# An antibody Fv against a Fis family transcriptional regulator

The target is a Fis family transcriptional regulator from Alteromonadales, and the sequence used here may be a single domain of it. Its binding site brings together helices, strands and loops, with aromatic and aliphatic side chains lying among acidic and polar ones.

Target sequence: MRKTDKKLDNNIRKILNEVCETALSQVEGFIWLTHQVSYDNFPETLYIMCAFEFNNDLDEAKRLKKDKLISDLICKKLAHINIKIKADKQVGFDTQQNCDSQNNGNWLQRLKLKR

Starting antibody Fv: VH: DVQLQESGPSLVKPSQTLSLTCSVTGDSMSDIAWSWIRKFPGNRLEYMGYVESDDNTDYNPSLKSRISITRDTSKNQYYLDLNSVTTEDTATYYCANKRLEYWGQGTLVTVSA VL: DIVLTQSPATLSVTPGNSVSLSCRASQSVVPQLHWYQQKSHESPRLLIKYARIRASGIPSRFSGSGSGTDFTLSINSVETEDFGMYFCQQGFDDNKTFGGGTKLEIK

This is the structural model for those sequences.
Amino acid sequence: MRKTDKKLDNNIRKILNEVCETALSQVEGFIWLTHQVSYDNFPETLYIMCAFEFNNDLDEAKRLKKDKLISDLICKKLAHINIKIKADKQVGFDTQQNCDSQNNGNWLQRLKLKR
Amino acid sequence: DVQLQESGPSLVKPSQTLSLTCSVTGDSMSDIAWSWIRKFPGNRLEYMGYVESDDNTDYNPSLKSRISITRDTSKNQYYLDLNSVTTEDTATYYCANKRLEYWGQGTLVTVSA
Amino acid sequence: DIVLTQSPATLSVTPGNSVSLSCRASQSVVPQLHWYQQKSHESPRLLIKYARIRASGIPSRFSGSGSGTDFTLSINSVETEDFGMYFCQQGFDDNKTFGGGTKLEIK
Repeated sequence: MRKTDKKLDNNIRKILNEVCETALSQVEGFIWLTHQVSYDNFPETLYIMCAFEFNNDLDEAKRLKKDKLISDLICKKLAHINIKIKADKQVGFDTQQNCDSQNNGNWLQRLKLKR
Repeated sequence: DVQLQESGPSLVKPSQTLSLTCSVTGDSMSDIAWSWIRKFPGNRLEYMGYVESDDNTDYNPSLKSRISITRDTSKNQYYLDLNSVTTEDTATYYCANKRLEYWGQGTLVTVSA
Repeated sequence: DIVLTQSPATLSVTPGNSVSLSCRASQSVVPQLHWYQQKSHESPRLLIKYARIRASGIPSRFSGSGSGTDFTLSINSVETEDFGMYFCQQGFDDNKTFGGGTKLEIK
């Protein structure tokens, strides 16, 4: 990873941590988020995955438009550092319940399949 | 509320199979998988594996050649078999749900000649 | 396998003071890092799930932080009932592992 890519990655992590703290306080059932990126084709390869504990938590969050609250906040904060993403393609949602049932709890495996 | 209780012998001789039962009582929660964990003298915890309602299993690689975790859904019971035990298998054995949120009381199994 | 290294091995504290316990993973885990308390003659008790979320019934003096490889359990104003063993546990890959534990004891 180039020195400039590492600095950019650190800035992205700081921004996404702020989003994570907001989501933990405002969105019931949200548990964490993470990102994947290849700096060879940035920012199109940036993908943010937001995890909820149970399927019902995510269903309810979508009904209340809390998923859009999270994706809008991600886009807004990244734009402040001149990173523009397309939320409908670059922000995803998933659950621990589905990871448990479909991947035996293995997020390493599941994250490679979720894009 | 889910309650778990381990049962089985407290003393097993070396080279024998250690066999334990986990009895699960309480509501029919969304928990569909049950795990075994052991705690060695000296407070080291080791995850052993789980079995799911569809009989899928996942075992700790260090135990894979010796371990079997099975279930009997008609009795709401889950079983641990650990083959060819040695004194190094002396530990307190716990059953728990897959997410390790609910634990049994634990049962001490001593492996001694 | 993902190795979890807890430090310190033993932490002596006077009740009323605050402490932080460290758990370091050998490789990045998403916040699939959980904290357990085990007092003498008791079963492990889930304190913090997913690095930052208190389990049901856990007092607010317990909190968790961290991501990636470095995780911290904080206990604000330690009470006498808090003494015992603390373990971190990861569930990111197929082989769930526990840290070696930190013993919290009275100073």

Binder residues are marked HC for the heavy chain or LC for the light chain, and unmarked residues belong to the target. Numbering runs sequentially along each chain and follows no antibody scheme. Nothing here is measured: every structure and every effect is a computed prediction. Each round mutates the best design so far and is judged against it.

## The helix at Glu21 and the strand at Trp32

Round 1 puts lysine in place of LC Arg52, and the predicted verdict is inconsequential. The arginine, in LC CDR2, hydrogen-bonds to Asn17, forms a salt bridge with Glu21 and lies against Leu24. Lysine gives up the hydrogen bond but keeps the other contacts, which suggests that length and positive charge are enough on this helix. Arginine stays.

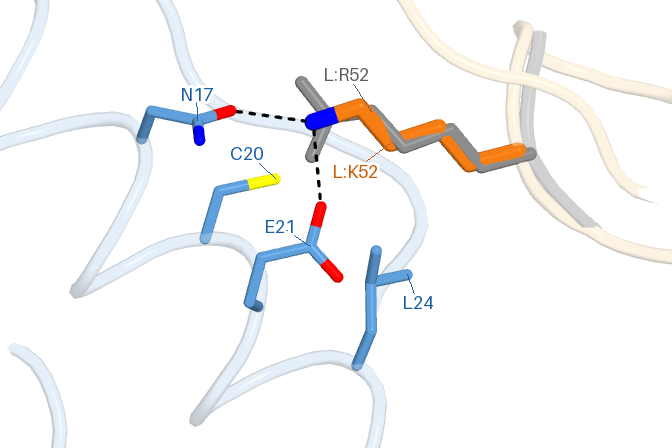
Lysine in place of LC Arg52 near Asn17, Glu21 and Leu24, with the old side chain gray, the new one orange and target residues blue. Only one of the repeated predictions is pictured each time, with dashes for its possible hydrogen bonds; the text counts only contacts that most of the models share.

In round 2, with tryptophan in place of LC Gln32 and leucine in place of LC Tyr50, the modelled hold on the target is far weaker. The glutamine hydrogen-bonds to Gln96 and rests on Trp107, while the tyrosine touches Ile31, Trp32, Glu53 and Gln96. The variant cannot be placed reliably on the target, so its contacts are unknown and neither mutation can be blamed alone. Both are dropped.

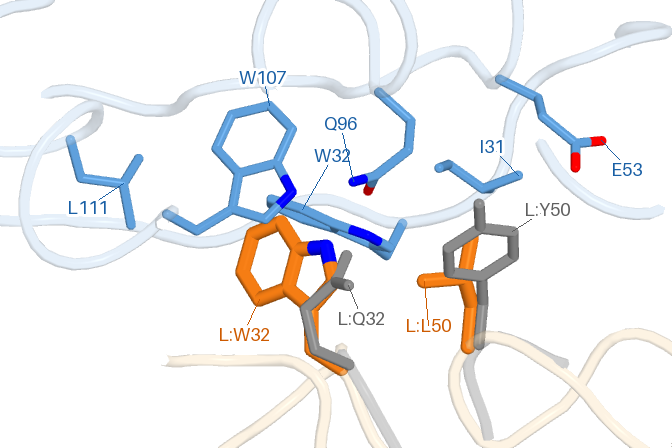
Tryptophan in place of LC Gln32 and leucine in place of LC Tyr50, laid onto the earlier design's pose near Ile31, Trp32, Glu53, Gln96 and Trp107.

## The loop around Asn104 and Asn106

In round 3, the predicted effect of threonine in place of LC Asp93 together with serine in place of LC Asp94 is an improvement. In this stretch of LC CDR3, the first aspartate only grazes Asn106, and the second hydrogen-bonds to it. LC Thr93 now packs against Leu108, while LC Ser94 merely brushes Asn104 and Asn106. Nearby, LC Val30 loses touch with Trp107.

The new nonpolar contact, or the removal of two negative charges facing a partly acidic site, may outweigh the lost hydrogen bond. The mutations share the credit, and both are carried forward.

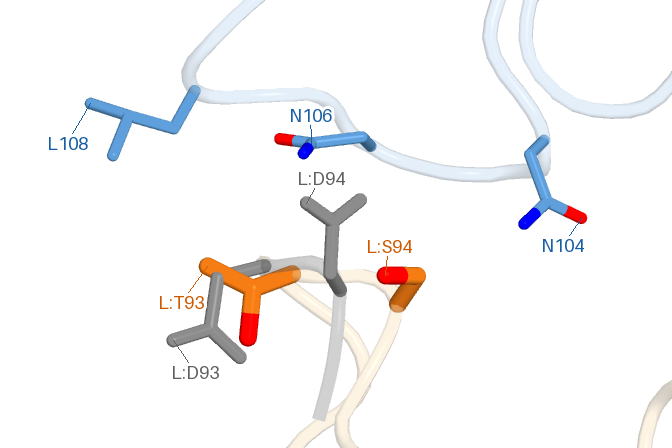
Threonine in place of LC Asp93 and serine in place of LC Asp94, beside Asn104, Asn106 and Leu108.

Round 4 tests lysine in place of HC Glu52, in HC CDR2; the computed verdict is neutral. The glutamate just reaches Asn104. Lysine also comes near Asp100 and Ser101, but only glancingly and without a salt bridge, while HC Arg99 picks up contact with Phe54. This position seems too peripheral for a charge reversal to matter, and glutamate remains.

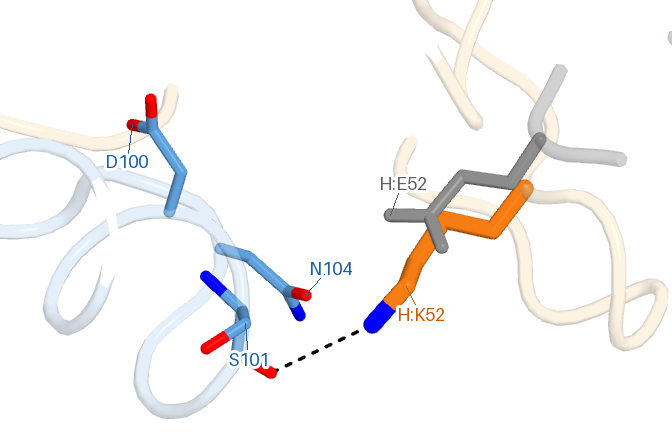
Lysine in place of HC Glu52, near Asp100, Ser101 and Asn104.

## The two tryptophans and their surroundings

With glutamate in place of LC Gln32 in round 5, the expected hold on the target is about unchanged. The hydrogen bond to Gln96 gives way to hydrogen bonds and packing with both Trp32 and Trp107, and LC Tyr50 gains a hydrogen bond to Glu53. The cost of partly burying a charge may cancel these additions. Glutamine is retained.

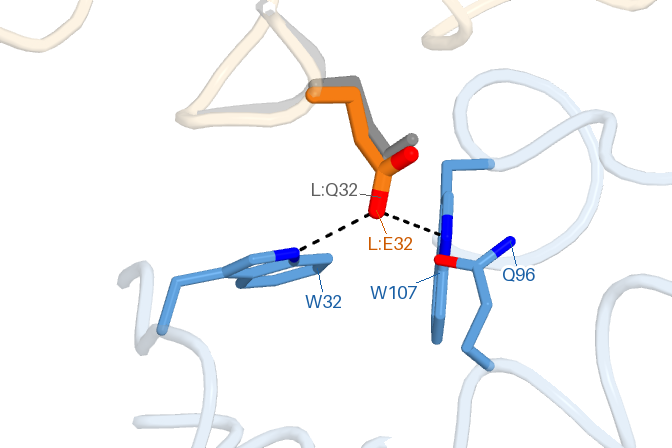
Glutamate in place of LC Gln32, among Trp32, Gln96 and Trp107.

In round 6, the predicted effect of asparagine in place of LC Arg52 is a large reduction in binding. The short, neutral side chain loses the bonds to Asn17 and Glu21 and scarcely reaches Leu24. Since lysine is tolerated, the likely need is for reach and positive charge, which this round removes together. The mutation is discarded.

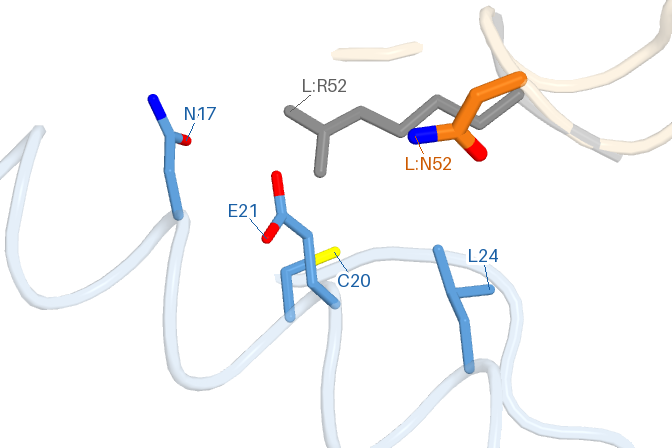
Asparagine in place of LC Arg52, facing Asn17, Glu21 and Leu24.

Round 7 tries histidine in place of LC Tyr50, and the predicted verdict is detrimental. Histidine still lies against Ile31 and Trp32 but no longer meets Glu53 or Gln96. Its smaller ring apparently covers only part of the surface that tyrosine spans, and tyrosine stays.

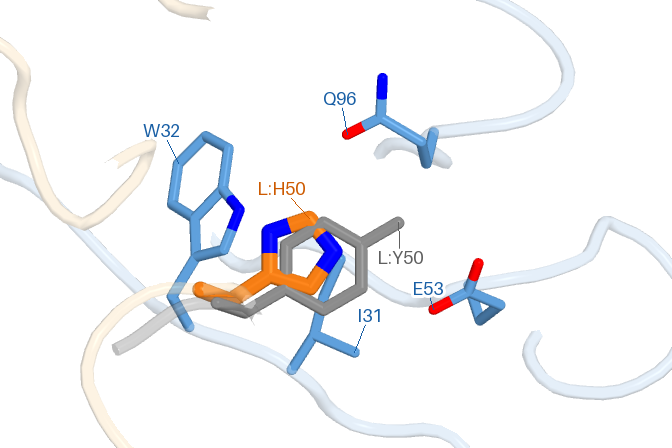
Histidine in place of LC Tyr50, with Ile31, Trp32, Glu53 and Gln96.

With isoleucine in place of LC Val30 in round 8, the modelled hold is stronger. Valine, in LC CDR1, sits on Trp32 and Thr34, whereas isoleucine sits on Trp32 and Trp107. HC Arg99 also gains contact with Phe54. One extra carbon plausibly fills the space beside the tryptophans better while preserving valine's branching next to the backbone. This variant becomes the best design so far.

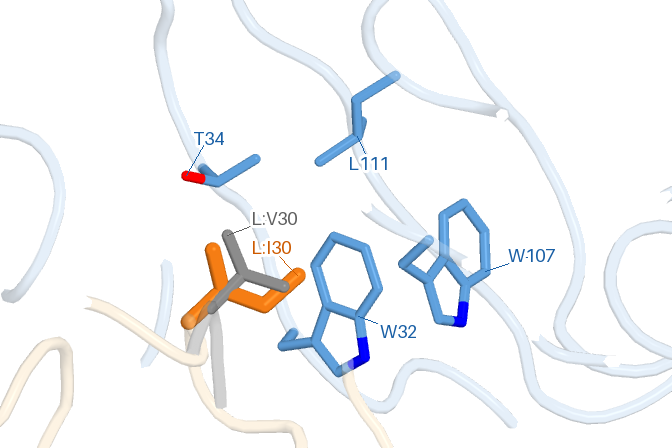
Isoleucine in place of LC Val30, near Trp32, Thr34 and Trp107.

In round 9, the effect of isoleucine in place of the neighbouring LC Pro31 is a large predicted loss. Proline packs against Trp32, but the variant has no dependable modelled position on the target. Crowding by the branched side chain or a change in loop shape could be responsible, though there are no contacts to show it. The mutation is not kept.

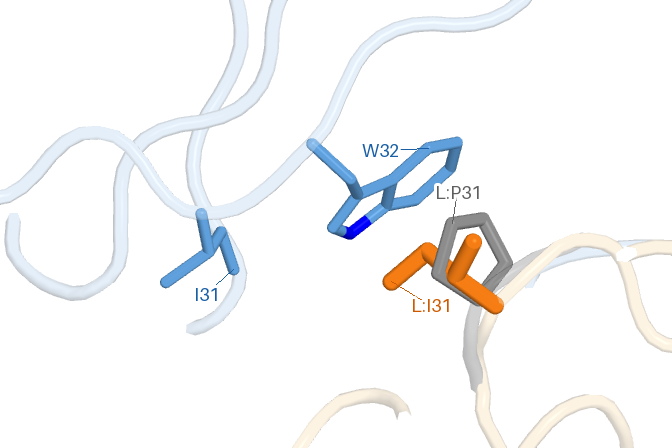
Isoleucine in place of LC Pro31, near the target's Ile31 and Trp32.

## Glu53 and the adjoining surface

Round 10 puts asparagine in place of LC Lys49, a framework residue; the computed verdict is unfavourable. Lysine forms a salt bridge with Glu53, while asparagine makes no lasting contact with the target. LC Tyr50 also loses Glu53, HC Arg99 loses Phe54 and HC Lys98 loses Asn104. The salt bridge may help seat both chains, particularly as HC Glu101 brings a like charge close to Glu53. Lysine remains.

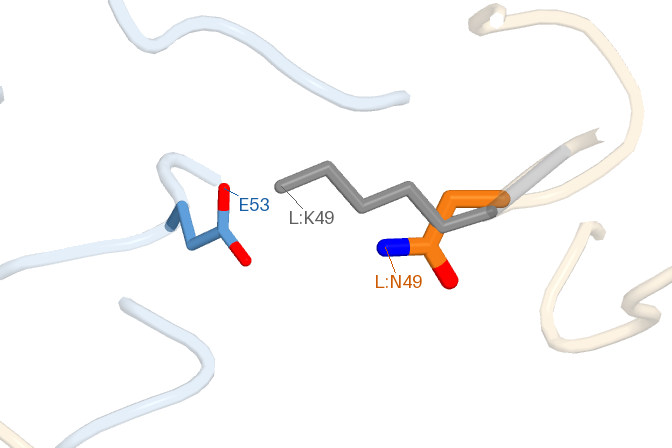
Asparagine in place of LC Lys49, opposite Glu53.

With serine in place of LC Tyr50 in round 11, the predicted hold is much weaker. Serine only skims Ile31 and Trp32 and reaches neither Glu53 nor Gln96. The heavy chain loosens too, losing the contacts of HC Tyr50 with Asn104 and HC Arg99 with Phe54, and the hydrogen bond from HC Lys98 to the Asp100 backbone. A hydroxyl without the ring seems to leave a gap, and the variant is set aside.

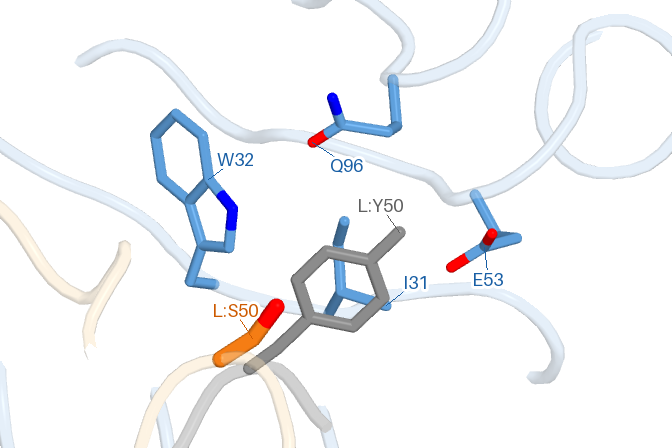
Serine in place of LC Tyr50, with Ile31, Trp32, Glu53 and Gln96.

## The hydrophobic patches at Trp107 and Leu24

In round 12, the expected effect of tryptophan in place of LC Phe92 is a steep drop in binding. Phenylalanine packs on Trp107 and Leu108, and its backbone hydrogen-bonds to the backbones of both. Tryptophan extends the packing to Leu111 but loses the bond to Leu108. The larger ring probably pushes the two backbones out of alignment, a cost that extra surface does not repay. Phenylalanine stays.

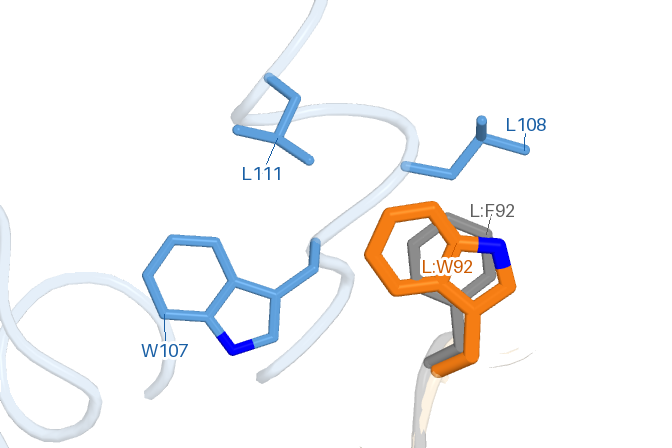
Tryptophan in place of LC Phe92, against Trp107, Leu108 and Leu111.

Round 13 tests leucine in place of LC Ile30, with a detrimental predicted verdict. Leucine keeps Trp32 but exchanges Trp107 for Thr34, and LC Gln32 gains contact with Trp32. As leucine and isoleucine are isomers, the difference presumably lies in where the side chain branches and how it fits. Isoleucine is retained.

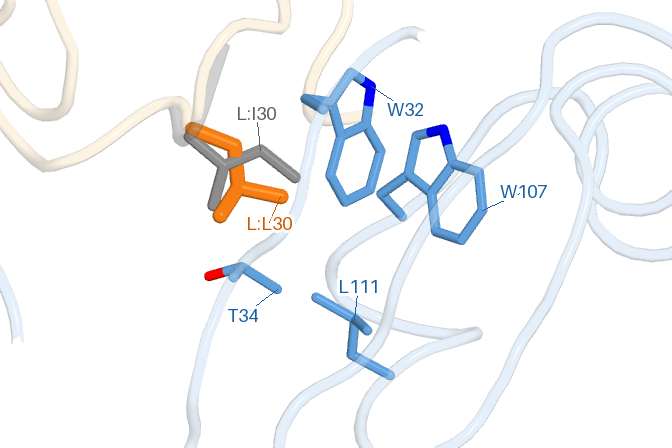
Leucine in place of LC Ile30, near Trp32, Thr34 and Trp107.

With tyrosine in place of LC Ile53 in round 14, the computed hold is far weaker. Isoleucine bridges Leu24 and Ile31, whereas tyrosine touches only Ile31. LC Tyr50 also loses Glu53, and HC Arg99 loses Phe54. A long, flat ring seems a poor match for this aliphatic patch and may displace its neighbours. The mutation is dropped.

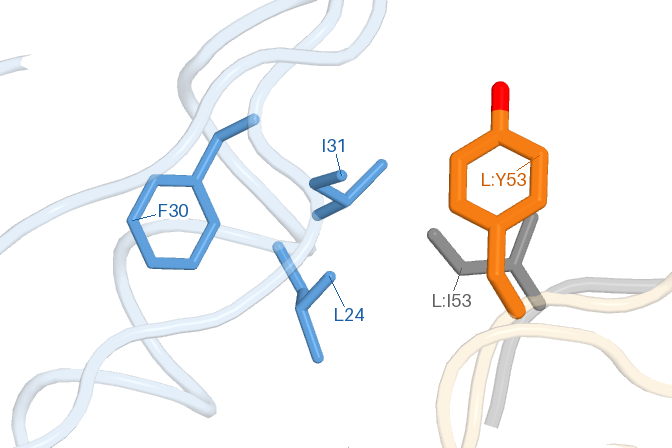
Tyrosine in place of LC Ile53, near Leu24, Phe30 and Ile31.

## The acidic residues and the light-chain loops

In round 15, the predicted effect of threonine in place of HC Arg99 together with glutamate in place of LC Gly91 is a large reduction. The arginine, in HC CDR3, forms salt bridges with Glu53 and Asp100 and rests on Phe54; threonine has no sustained contact. The glutamate grazes Gln96 as well as Gly105 and Trp107, which glycine already brushes. LC Gln32 gains a hydrogen bond and packing with Trp32, while HC Lys98 loses Asn104.

The lost salt bridges are a likely cause, but the added negative charge could also contribute, and neither mutation is tested alone. Neither is kept.

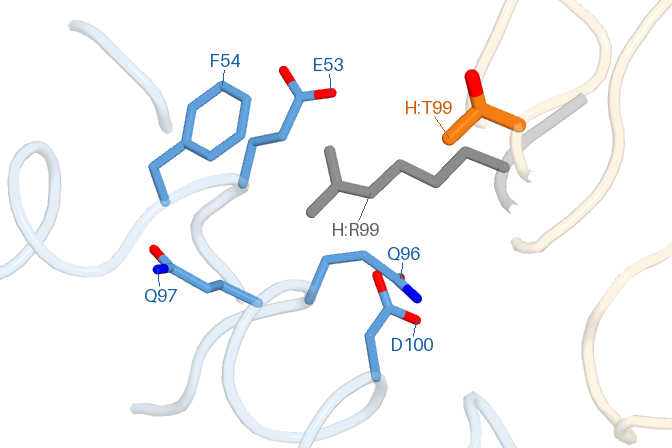
Threonine in place of HC Arg99, facing Glu53, Phe54, Gln96 and Asp100.

Round 16 puts methionine in place of LC Tyr50; the modelled verdict is strongly detrimental. Like histidine, methionine keeps Ile31 and Trp32 but misses Glu53 and Gln96, and HC Arg99 again loses Phe54. A flexible hydrophobic chain apparently cannot stand in for the broad, rigid ring with its polar tip. Tyrosine remains.

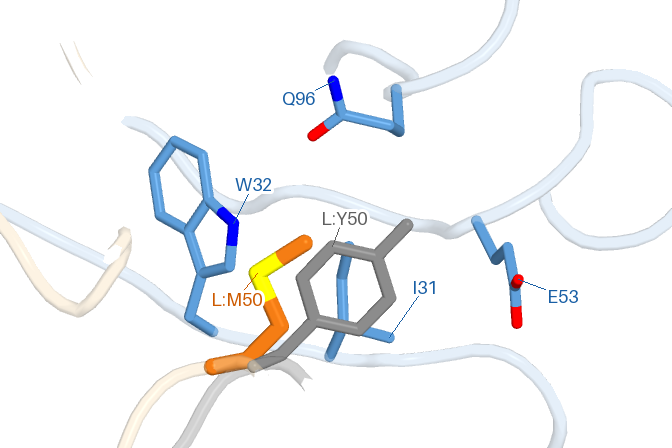
Methionine in place of LC Tyr50, with Ile31, Trp32, Glu53 and Gln96.

Round 17 returns to asparagine in place of LC Arg52, now alongside LC Ile30, and the predicted hold is again far weaker. The bonds to Asn17 and Glu21 disappear, leaving only a faint touch on Leu24. The gain in LC CDR1 does not appear to lessen the need for a long, basic side chain here, so arginine stays.

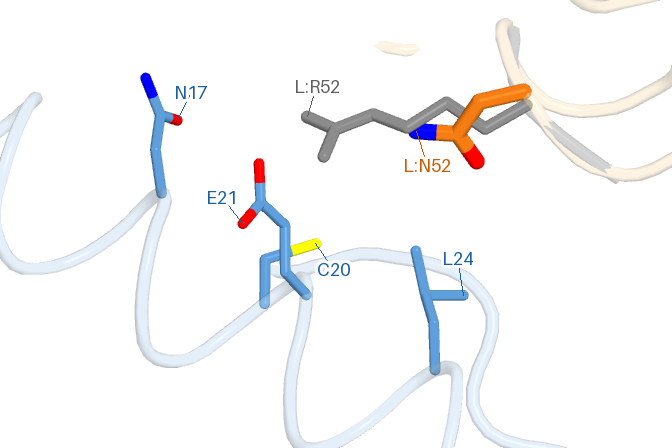
Asparagine in place of LC Arg52, shown with Asn17, Glu21 and Leu24.

In round 18, the predicted effect of glycine in place of LC Pro31 is an improvement. Proline presses on Trp32, whereas glycine hardly touches it, so the contacts do not explain the gain. Together with the isoleucine result, this suggests that the position benefits from less bulk or a freer backbone. Glycine is carried forward.

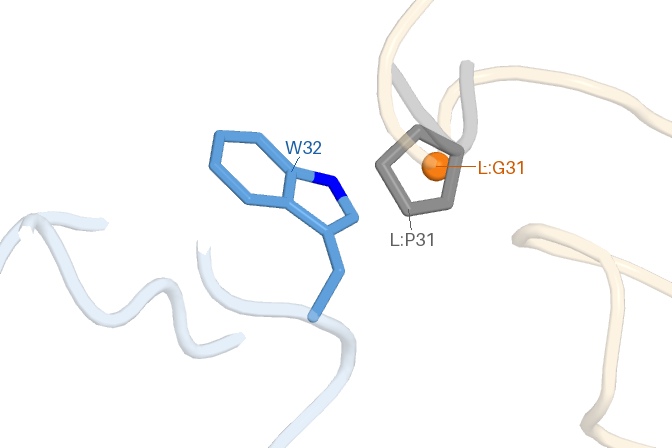
Glycine in place of LC Pro31, beside Trp32.

## The complex as a whole

The best design overall comes from round 18 and differs from the start by LC Ile30, LC Gly31, LC Thr93 and LC Ser94. It is predicted to bind far better than the starting design, and its interface is modelled with confidence.

Final sequences: VH: DVQLQESGPSLVKPSQTLSLTCSVTGDSMSDIAWSWIRKFPGNRLEYMGYVESDDNTDYNPSLKSRISITRDTSKNQYYLDLNSVTTEDTATYYCANKRLEYWGQGTLVTVSA VL: DIVLTQSPATLSVTPGNSVSLSCRASQSVIGQLHWYQQKSHESPRLLIKYARIRASGIPSRFSGSGSGTDFTLSINSVETEDFGMYFCQQGFTSNKTFGGGTKLEIK

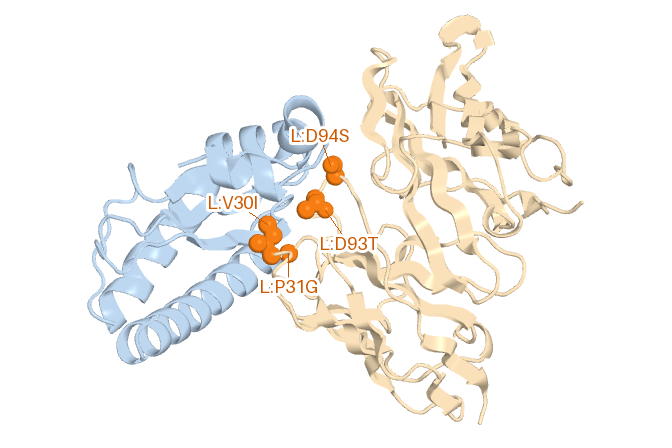
The whole final complex, with the target pale blue, the binder pale orange and the side chains that differ from the start as orange spheres.

Some contacts shift in this model. LC Ile30 lies on Trp32 and Thr34, so reaching Trp107 is unlikely to be the whole reason for its advantage. LC Arg52 keeps Asn17 and Leu24 but shows no salt bridge with Glu21, which leaves the importance of its charge less certain than that of its length.

## What the target wants from a binder

The predictions favour closely fitted side chains on the nonpolar surface: tyrosine at LC 50 to span Ile31, Trp32, Glu53 and Gln96, isoleucine at LC 53 between Leu24 and Ile31, and isoleucine at LC 30 against Trp32. Phenylalanine at LC 92 suits Trp107 and Leu108 while preserving the backbone hydrogen bonds to both.

Around these, they favour long, basic side chains: arginine or lysine at LC 52, lysine at LC 49 for Glu53 and, on less direct evidence, arginine at HC 99 for Glu53 and Asp100. Glycine is preferred at LC 31, and threonine with serine over the aspartate pair at LC 93 and 94. LC 32 accepts glutamine or glutamate, and HC 52 tolerates either charge.

The changes to avoid, by the same predictions, are shortening and neutralising the basic residues, trading LC Tyr50 for something smaller or more flexible, using leucine at LC 30, and adding bulk at LC 31, 53 or 92.